# Mutating an antibody Fv against a DUF982 domain-containing protein

Target, a DUF982 domain-containing protein from Hyphomicrobiales: MAEDHFEVVTIETDQPGRLANITNTRQAAERLTEKWPAAHKGALYRKAVKACVDHLRGKKDAGAVRKAFIGAAREADIFVREGRHFG

Starting Fv, with heavy and light chains each numbered sequentially: VH: QVQLQETGGGLVQPGGSMKISCVTSGFTDQFPNVSWVRQSPGKGLEWVAEIDGGDPDETTYYAPSVKGRFTVSRDDSQNMVYLQMNNLRAEDTGIYYCAQDDILELSLAYWGQGTTVTVSS VL: DIVLTQTPLTLPVSPGQRATISCRASQSLSLGSYSLLNWYQQKPGQPPKLLVHAASKLASGVPARFSGSGSGTDFTLTIHPVEPEDFATYYCQQYINDPLTFGGGTKLEIK

Structure prediction before any mutation:
């Protein structure tokens, strides 16, 4: 369940020039709980954490996590791309 | 100030039905998630049901022990959450609490005082 | 269902001493760095009151003499020093899987 893959979402990290590729709920949760920019924990961040929990509780699918995670990443201004595009 | 208050408990015969209510107030989010939790000497604290708040879904979830017999619903214009309990059994006896399911704390953060449901012949 | 086993069932302590309450989960409660284990206090005739969430984070207004620790499957609530108002029953609760489940409780008693 937490290992169910979704199409990649790419975000910036706190290290210049280093990106992170997120493909499942476990990875999203690790970013949100351990490595998220503290000043950017707004409403969409909270929705993304809830989506991760809902997926673990069997209430939502991995696509719901991905959608919420993209929203949180855009709110935090760390979103880079979705899918397999190079750039 | 966040507050929840249950009403509607009482005595009911096995096989009967009862509807209990939860009045909510003081939430900064428009439509809070609410869970029902019951407590009895034999089973302790037992999560029973949940109704999600907000857009677009008011999705409901149930513990296996009550699924098919209990229905949770809400009326957000009146800040009410309801638990309809059908085909009641002696093991449904207990104190029923409504509690706010808090997505920030991932916990049942605020609880009402509880209302007692007694299923007895 | 995730089973939470609390020990001891009854814990006699004197005010001023340290109380240590254990909760063991039948499977891991981890989500990233979070451990989704909560602690509640309940006094007779009252609802449960949230004390600790995410294993170690104190709820608003909870005195610093309460602390939670642990991860994975093994968790501890510590009260030091125990005050007279702390004699109550304490429950752990997991938030990782439906159905949400509670431990059986630990009654903290004077003596």
């Amino acid at each position: 369940m937490a290992e169910d893959h979704f199409e990649v979402v790419t975000i910036e990290t706190d290290q210049p020039g280093r990106l992170a590729n997120i493909t499942n709920t476990r990875q999203a949760a690790e970013r949100l709980t351990e490595k998220w920019p503290a000043a950017h924990k707004g409403a969409l961040y909270r929705k993304a954490v809830k989506a991760c929990v809902d997926h673990l509780r069997g209430k939502k699918d991995a696509g719901a996590v991905r959608k919420a995670f993209i929203g949180a990443a855009r709110e935090a201004d760390i979103f880079v791309r979705e899918g397999r595009h190079f750039g | 100030q966040v507050q929840l208050q249950e009403t509607g408990g009482g005595l009911v015969q096995p096989g009967g039905s009862m509807k209990i209510s939860c009045v909510t107030s003081g939430f900064t989010d428009q439509f809070p998630n609410v869970s029902w939790v019951r407590q009895s000497p034999g089973k302790g604290l037992e999560w029973v049901a949940e109704i999600d708040g907000g857009d677009p879904d008011e999705t409901t979830y149930y513990a296996p022990s009550v699924k098919g017999r209990f229905t949770v619903s809400r009326d957000d214009s009146q800040n009410m959450v309801y638990l309809q309990m059908n085909n009641l059994r002696a093991e449904d006896t207990g104190i029923y609490y409504c509690a706010q399911d808090d997505i920030l704390e991932l916990s049942l953060a605020y609880w009402g005082q509880g209302t007692t449901v007694t299923v007895s012949s | 269902d995730i089973v939470l086993t609390q020990t001891p069932l009854t814990l006699p302590v004197s005010p001023g001493q340290r109380a240590t309450i254990s909760c063991r989960a039948s499977q891991s409660l981890s989500l990233g760095s979070y451990s989704l284990l909560n602690w509640y206090q309940q006094k007779p005739g009252q609802p449960p009151k949230l004390l600790v969430h995410a294993a170690s984070k104190l709820a608003s207004g909870v005195p610093a003499r309460f602390s939670g620790s642990g991860s994975g499957t093994d968790f501890t609530l510590t009260i030091h020093p125990v005050e007279p108002e702390d004699f109550a029953t304490y429950y752990c609760q997991q938030y990782i899987n439906d159905p949400l489940t509670f431990g059986g409780g630990t009654k903290l008693e004077i003596k």

All structures and binding effects here are computed, not observed.

## Round 1: light tyrosine 95 to leucine and aspartate 98 to proline

When you put light Leu95 and Pro98 into the binder, predicted affinity falls. In CDR-L3, Tyr95 rests on target Val53 and hydrogen-bonds to Arg57, while Asp98 forms salt bridges with target Arg57 and Lys59. Neither replacement side chain can make those polar bonds, though the variant cannot be placed reliably enough to confirm a cause. The starting design remains the current lead.

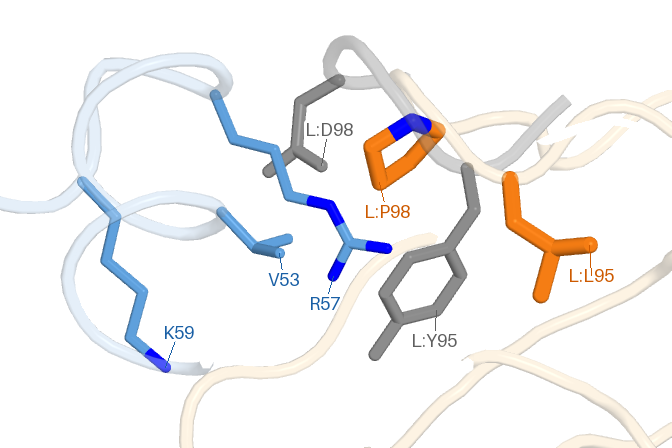
Light Tyr95 to leucine and Asp98 to proline near target Val53, Arg57 and Lys59, with old side chains gray, new ones orange and target residues blue. These views use one predicted model apiece and draw its polar contacts as dashes; the description keeps to bonds found in a majority of the models.

## Round 2: light tyrosine 34 to lysine and leucine 100 to tyrosine

The binder bearing light Lys34 and Tyr100 is predicted to engage the target far less tightly than the current lead does. Tyr34 in CDR-L1 lies against target Thr33, and Leu100 in CDR-L3 against target Arg57. Lysine brings positive charge toward an already basic surface and tyrosine adds bulk, but without a dependable pose both explanations are guesses. Neither mutation is kept.

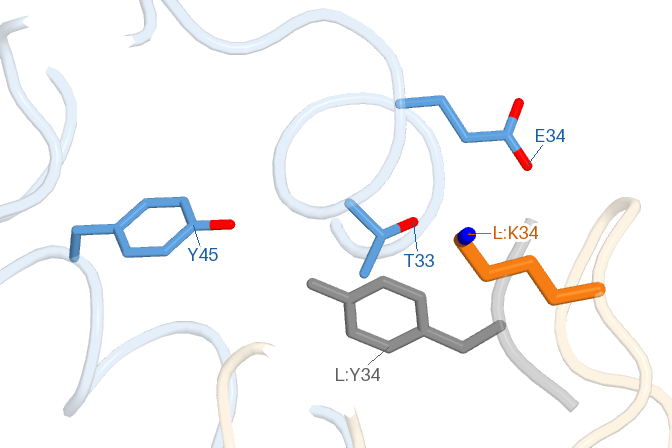
Light Tyr34 to lysine, with target Thr33, Glu34 and Tyr45.

## Round 3: light isoleucine 96 to phenylalanine and aspartate 98 to proline

Computed for light Phe96 with Pro98: much weaker binding. Ile96 only grazes target Leu56 and Arg57, and the variant's placement is uncertain. Proline again removes the salt bridges of Asp98 and may constrain CDR-L3, although it is never tested alone. The current lead stands.

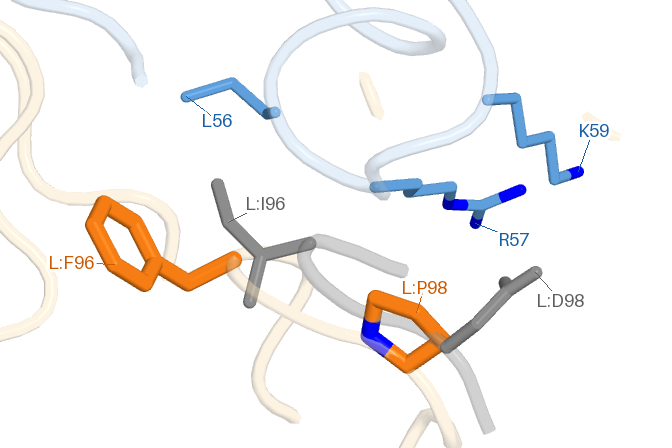
Light Ile96 to phenylalanine and Asp98 to proline, with target Leu56, Arg57 and Lys59.

## Round 4: heavy glutamate 50 to arginine and isoleucine 103 to threonine

With heavy Arg50 and Thr103 applied, binding is presumably maintained at about the same level. In CDR-H2, Arg50 gives up salt bridges to target Arg57 and Lys59 and puts a like charge beside Arg57. In CDR-H3, Thr103 keeps contact with target Lys50 but loses Arg46. A new salt bridge from heavy Asp29 to target Arg46 may help offset these losses. The current lead is unchanged.

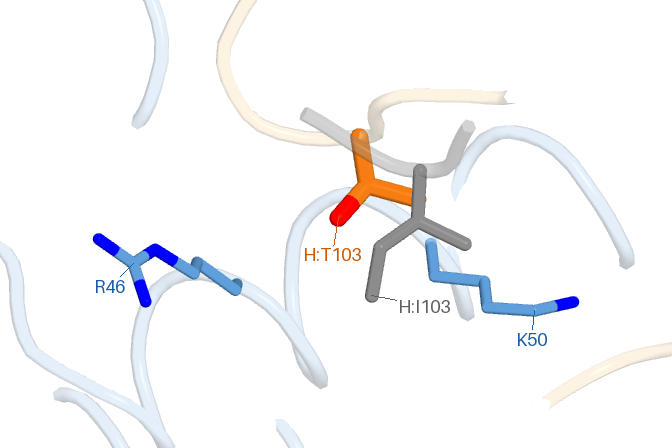
Heavy Ile103 to threonine, with target Arg46 and Lys50.

## Round 5: heavy leucine 104 to phenylalanine and light aspartate 98 to asparagine

In the variant with heavy Phe104 and light Asn98, predicted recognition of the target is greatly improved over the current lead. Phe104 in CDR-H3 lies against target Arg46 as leucine did, but offers a broad aromatic face. Asn98 trades two salt bridges for a hydrogen bond to target Arg57 and still packs against it. Light Leu31 also reaches target Cys52. Either mutation could drive the gain, and both enter the new lead.

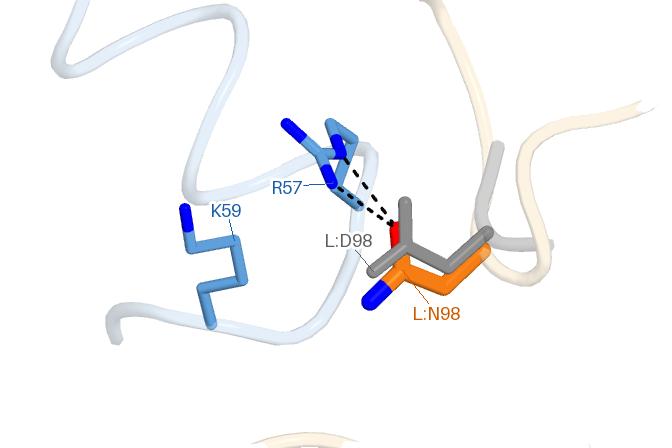
Light Asp98 to asparagine, with target Arg57 and Lys59.

## Round 6: heavy glutamate 50 to leucine and light isoleucine 96 to glutamate

When you put heavy Leu50 and light Glu96 into the binder, predicted affinity falls sharply, and no trustworthy pose emerges. Leucine cannot form the salt bridges of Glu50, but their loss was tolerated in round 4. That casts some suspicion on Glu96, which puts a charge where isoleucine now nestles against hydrophobic target Leu56. Both mutations are dropped.

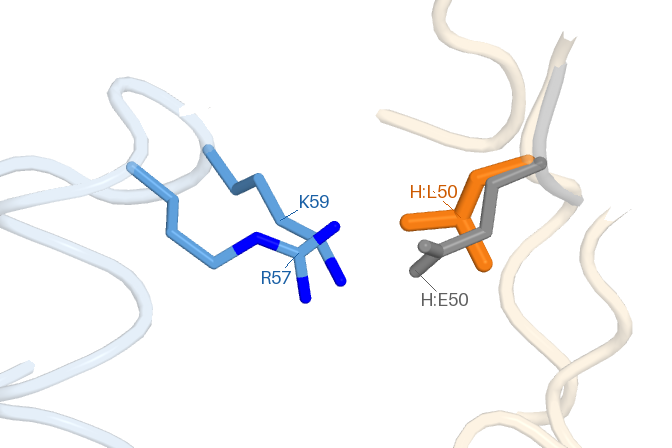
Heavy Glu50 to leucine, overlaid on the earlier design's pose, with target Arg57 and Lys59.

## Round 7: heavy glycine 54 to glutamate and light tyrosine 34 to leucine

The binder bearing heavy Glu54 and light Leu34 is predicted to engage the target more tightly than the current lead does. Gly54 in CDR-H2 has no stable contact, and glutamate just brushes target Lys60. Leu34 exchanges tyrosine's packing on target Thr33 and Val49, and its hydrogen bond to Tyr45, for faint contact with Thr33, Val49 and Val53.

These contacts hardly explain the gain. The smaller side chain may let CDR-L1 settle, since light Leu31 gains packing on target Val53 and Leu56. This variant becomes the current lead.

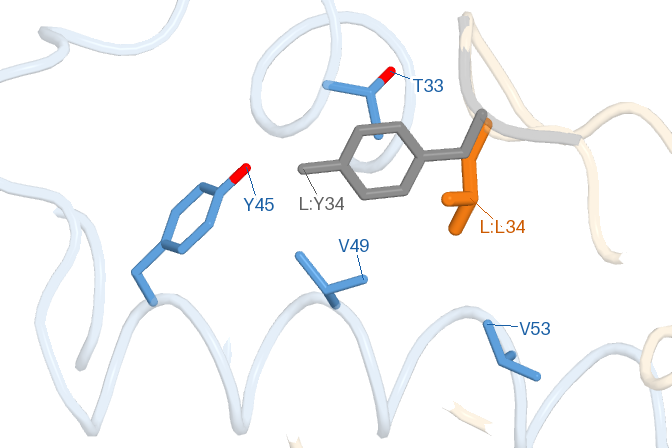
Light Tyr34 to leucine, with target Thr33, Tyr45, Val49 and Val53.

## Round 8: light leucine 36 to phenylalanine and asparagine 98 to isoleucine

Computed for light Phe36 with Ile98: far weaker binding. In CDR-L1, Leu36 sits on target Val53, whereas the larger ring meets Leu56 instead. Ile98 still touches target Arg57 but cannot hydrogen-bond through its side chain. The binder shifts, breaking a hydrogen bond from heavy Tyr61 to the backbone of target Lys59. Crowding or lost polarity could be responsible, and the current lead stays.

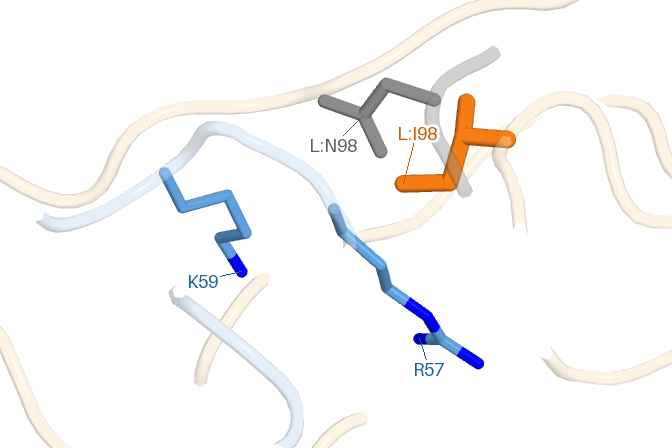
Light Asn98 to isoleucine, with target Arg57 and Lys59.

## Round 9: light leucine 31 to asparagine and leucine 100 to glutamate

With light Asn31 and Glu100 applied, binding is presumably much reduced. Leu31 in CDR-L1 covers a hydrophobic patch of target Ala29, Cys52, Val53 and Leu56, of which polar asparagine retains only Leu56. Glu100 replaces packing on target Arg57 with a salt bridge, and the pose moves. The new charge pair apparently cannot repay the lost nonpolar contact, so neither mutation is kept.

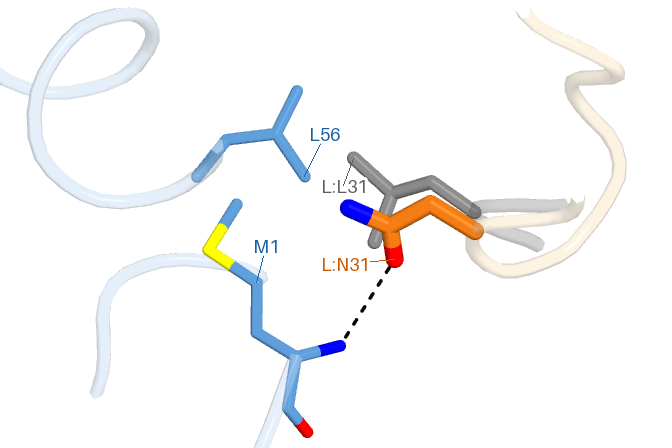
Light Leu31 to asparagine, with the old binder overlaid on the new pose beside target Met1 and Leu56.

## Round 10: light glycine 32 to aspartate and asparagine 98 to serine

In the variant with light Asp32 and Ser98, predicted recognition is far poorer than in the current lead. Gly32 in CDR-L1 skims target Glu30, Thr33 and Glu34, and aspartate there probably repels Glu30. Ser98 hydrogen-bonds to both the side chain and backbone of target Arg57 but lacks asparagine's packing. The binder shifts, and the pair is discarded.

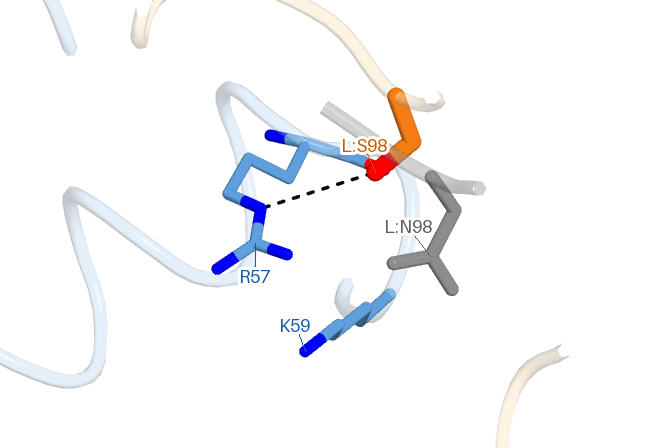
Light Asn98 to serine, with target Arg57 and Lys59.

## Round 11: heavy leucine 106 to tyrosine and light tyrosine 95 to asparagine

When you put heavy Tyr106 and light Asn95 into the binder, predicted affinity roughly holds. In CDR-H3, Leu106 packs only against target Lys50, while tyrosine also covers Val49 and Val53. Asn95 loses the old ring's packing on target Val53 and Arg57 and the hydrogen bond to Arg57. A gain and a loss plausibly cancel, and the current lead remains.

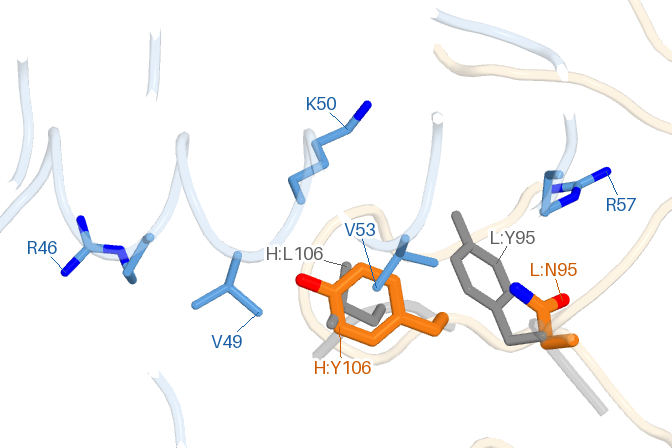
Heavy Leu106 to tyrosine and light Tyr95 to asparagine, with target Val49, Lys50, Val53 and Arg57.

## Round 12: light isoleucine 96 to glutamine and asparagine 98 to aspartate

The binder bearing light Gln96 and Asp98 is predicted to engage the target much less tightly than the current lead does. Polar Gln96 barely reaches target Leu56, where isoleucine packs. Asp98 restores a salt bridge to target Arg57, yet the pose slips. This agrees with round 5 in suggesting that position 98 needs no charge, though Gln96 could account for the drop. Neither is retained.

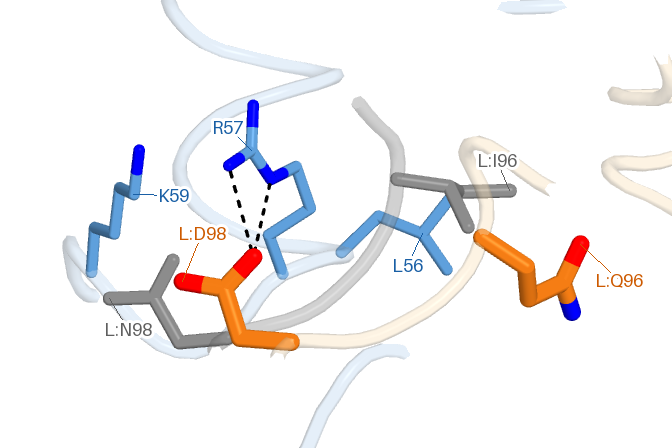
Light Ile96 to glutamine and Asn98 to aspartate, with target Leu56, Arg57 and Lys59.

## Round 13: light leucine 31 to arginine and serine 33 to glycine

Computed for light Arg31 with Gly33: much weaker binding, in a different pose. Arg31 leaves most of the hydrophobic patch, touching target His55 and Leu56 and bonding to the Leu56 backbone. Ser33 hydrogen-bonds to target Thr33 and Glu34, whereas glycine merely grazes Asn24 and Arg26. CDR-L1 seems to lose two anchors at once, and the current lead stands.

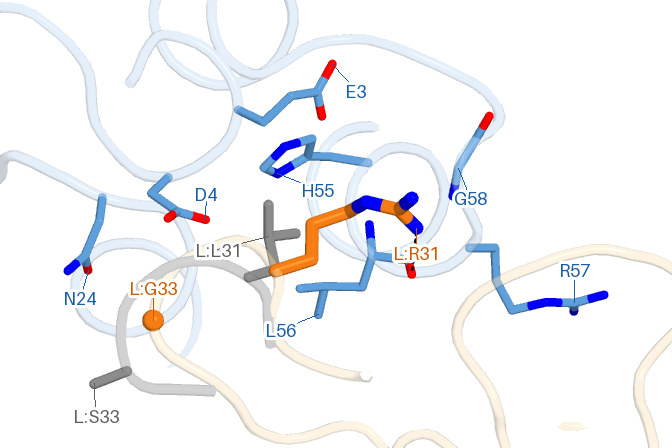
Light Leu31 to arginine and Ser33 to glycine, with the old binder overlaid on the new pose near target Asn24, His55 and Leu56.

## Round 14: light glycine 32 to alanine and asparagine 98 to isoleucine

With light Ala32 and Ile98 applied, binding is presumably reduced by a wide margin. Ala32 gains packing on target Ala29 and Glu30, but light Leu31 loses target Val53, hinting that even a methyl group disturbs this loop. Ile98 lies against target Arg57 and Lys59, again without asparagine's hydrogen bond. Both mutations are set aside.

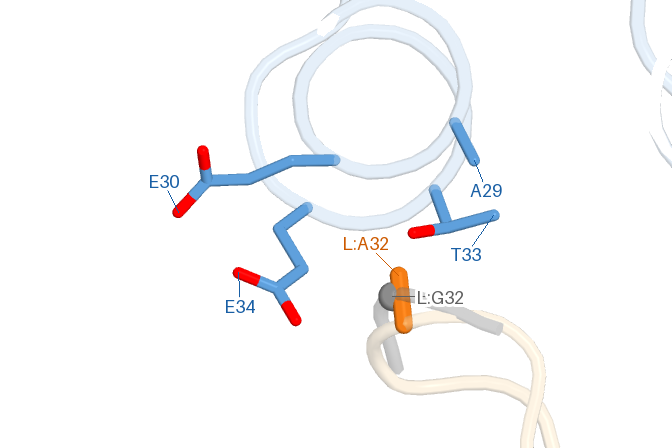
Light Gly32 to alanine, with target Ala29, Glu30, Thr33 and Glu34.

## Round 15: heavy isoleucine 103 to valine and leucine 106 to phenylalanine

In the variant with heavy Val103 and Phe106, predicted recognition is improved over the current lead. Val103 keeps contact with target Lys50 and releases Lys47. Phe106 extends from target Lys50 across Val49 and Val53, as tyrosine did in round 11, this time with light Tyr95 intact. Heavy Phe104 also reaches target Lys50. Broader aromatic coverage is a likely reason, though valine may contribute. Both are carried forward.

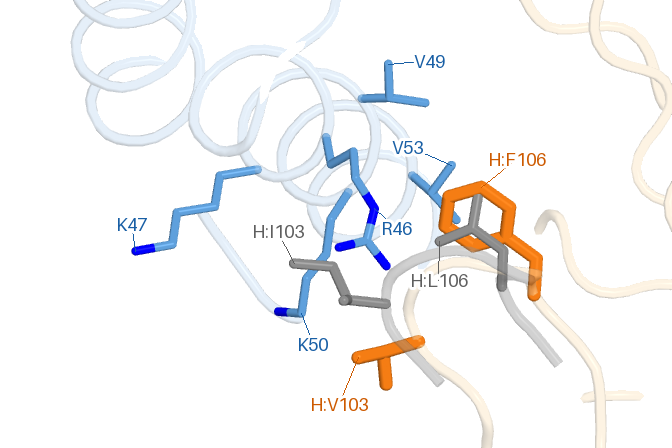
Heavy Ile103 to valine and Leu106 to phenylalanine, with target Lys47, Val49, Lys50 and Val53.

## The resulting design

The best design carries heavy Glu54, Val103, Phe104 and Phe106 with light Leu34 and Asn98. Its interface is modelled with confidence, and its predicted binding is far stronger than that of the starting Fv.

Its sequence: VH: QVQLQETGGGLVQPGGSMKISCVTSGFTDQFPNVSWVRQSPGKGLEWVAEIDGEDPDETTYYAPSVKGRFTVSRDDSQNMVYLQMNNLRAEDTGIYYCAQDDVFEFSLAYWGQGTTVTVSS VL: DIVLTQTPLTLPVSPGQRATISCRASQSLSLGSLSLLNWYQQKPGQPPKLLVHAASKLASGVPARFSGSGSGTDFTLTIHPVEPEDFATYYCQQYINNPLTFGGGTKLEIK

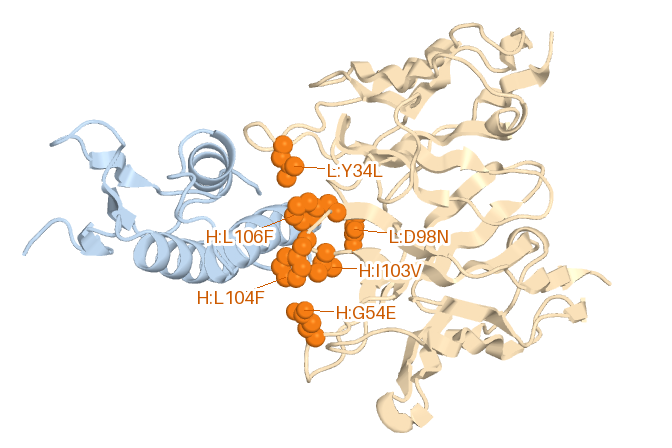
The whole final complex, with the target pale blue, the binder pale orange and side chains that differ from the start as orange spheres.

## What the predictions favor against this target

Mutations come in pairs throughout, so each preference is an inference. The predictions favor nonpolar cover for the target's helical surface: leucine at light 31 over Ala29, Cys52, Val53 and Leu56, leucine at light 36 on Val53, and isoleucine at light 96 on Leu56. Aromatic rings at heavy 104 and 106 suit target Val49, Val53 and the long side chains of Arg46 and Lys50, while heavy 103 can be smaller.

Target Arg57 is the polar hub. It is best served by hydrogen bonds and packing from light Tyr95 and Asn98, with light Leu100 alongside. Heavy Glu50 and Asp101 supply salt bridges, though Glu50 appears replaceable, and heavy Tyr61 rests on target Lys59. Near target Thr33 and Glu34, the models favor a compact light Gly32 and a hydrogen-bonding Ser33.

The predictions argue against polar or charged side chains at light 31 and 96, extra bulk at light 32, 36, 96 and 100, and proline or isoleucine at light 98. Although the site is rich in arginine and lysine, variants that trade packing for a salt bridge to Arg57 are computed to bind much more weakly.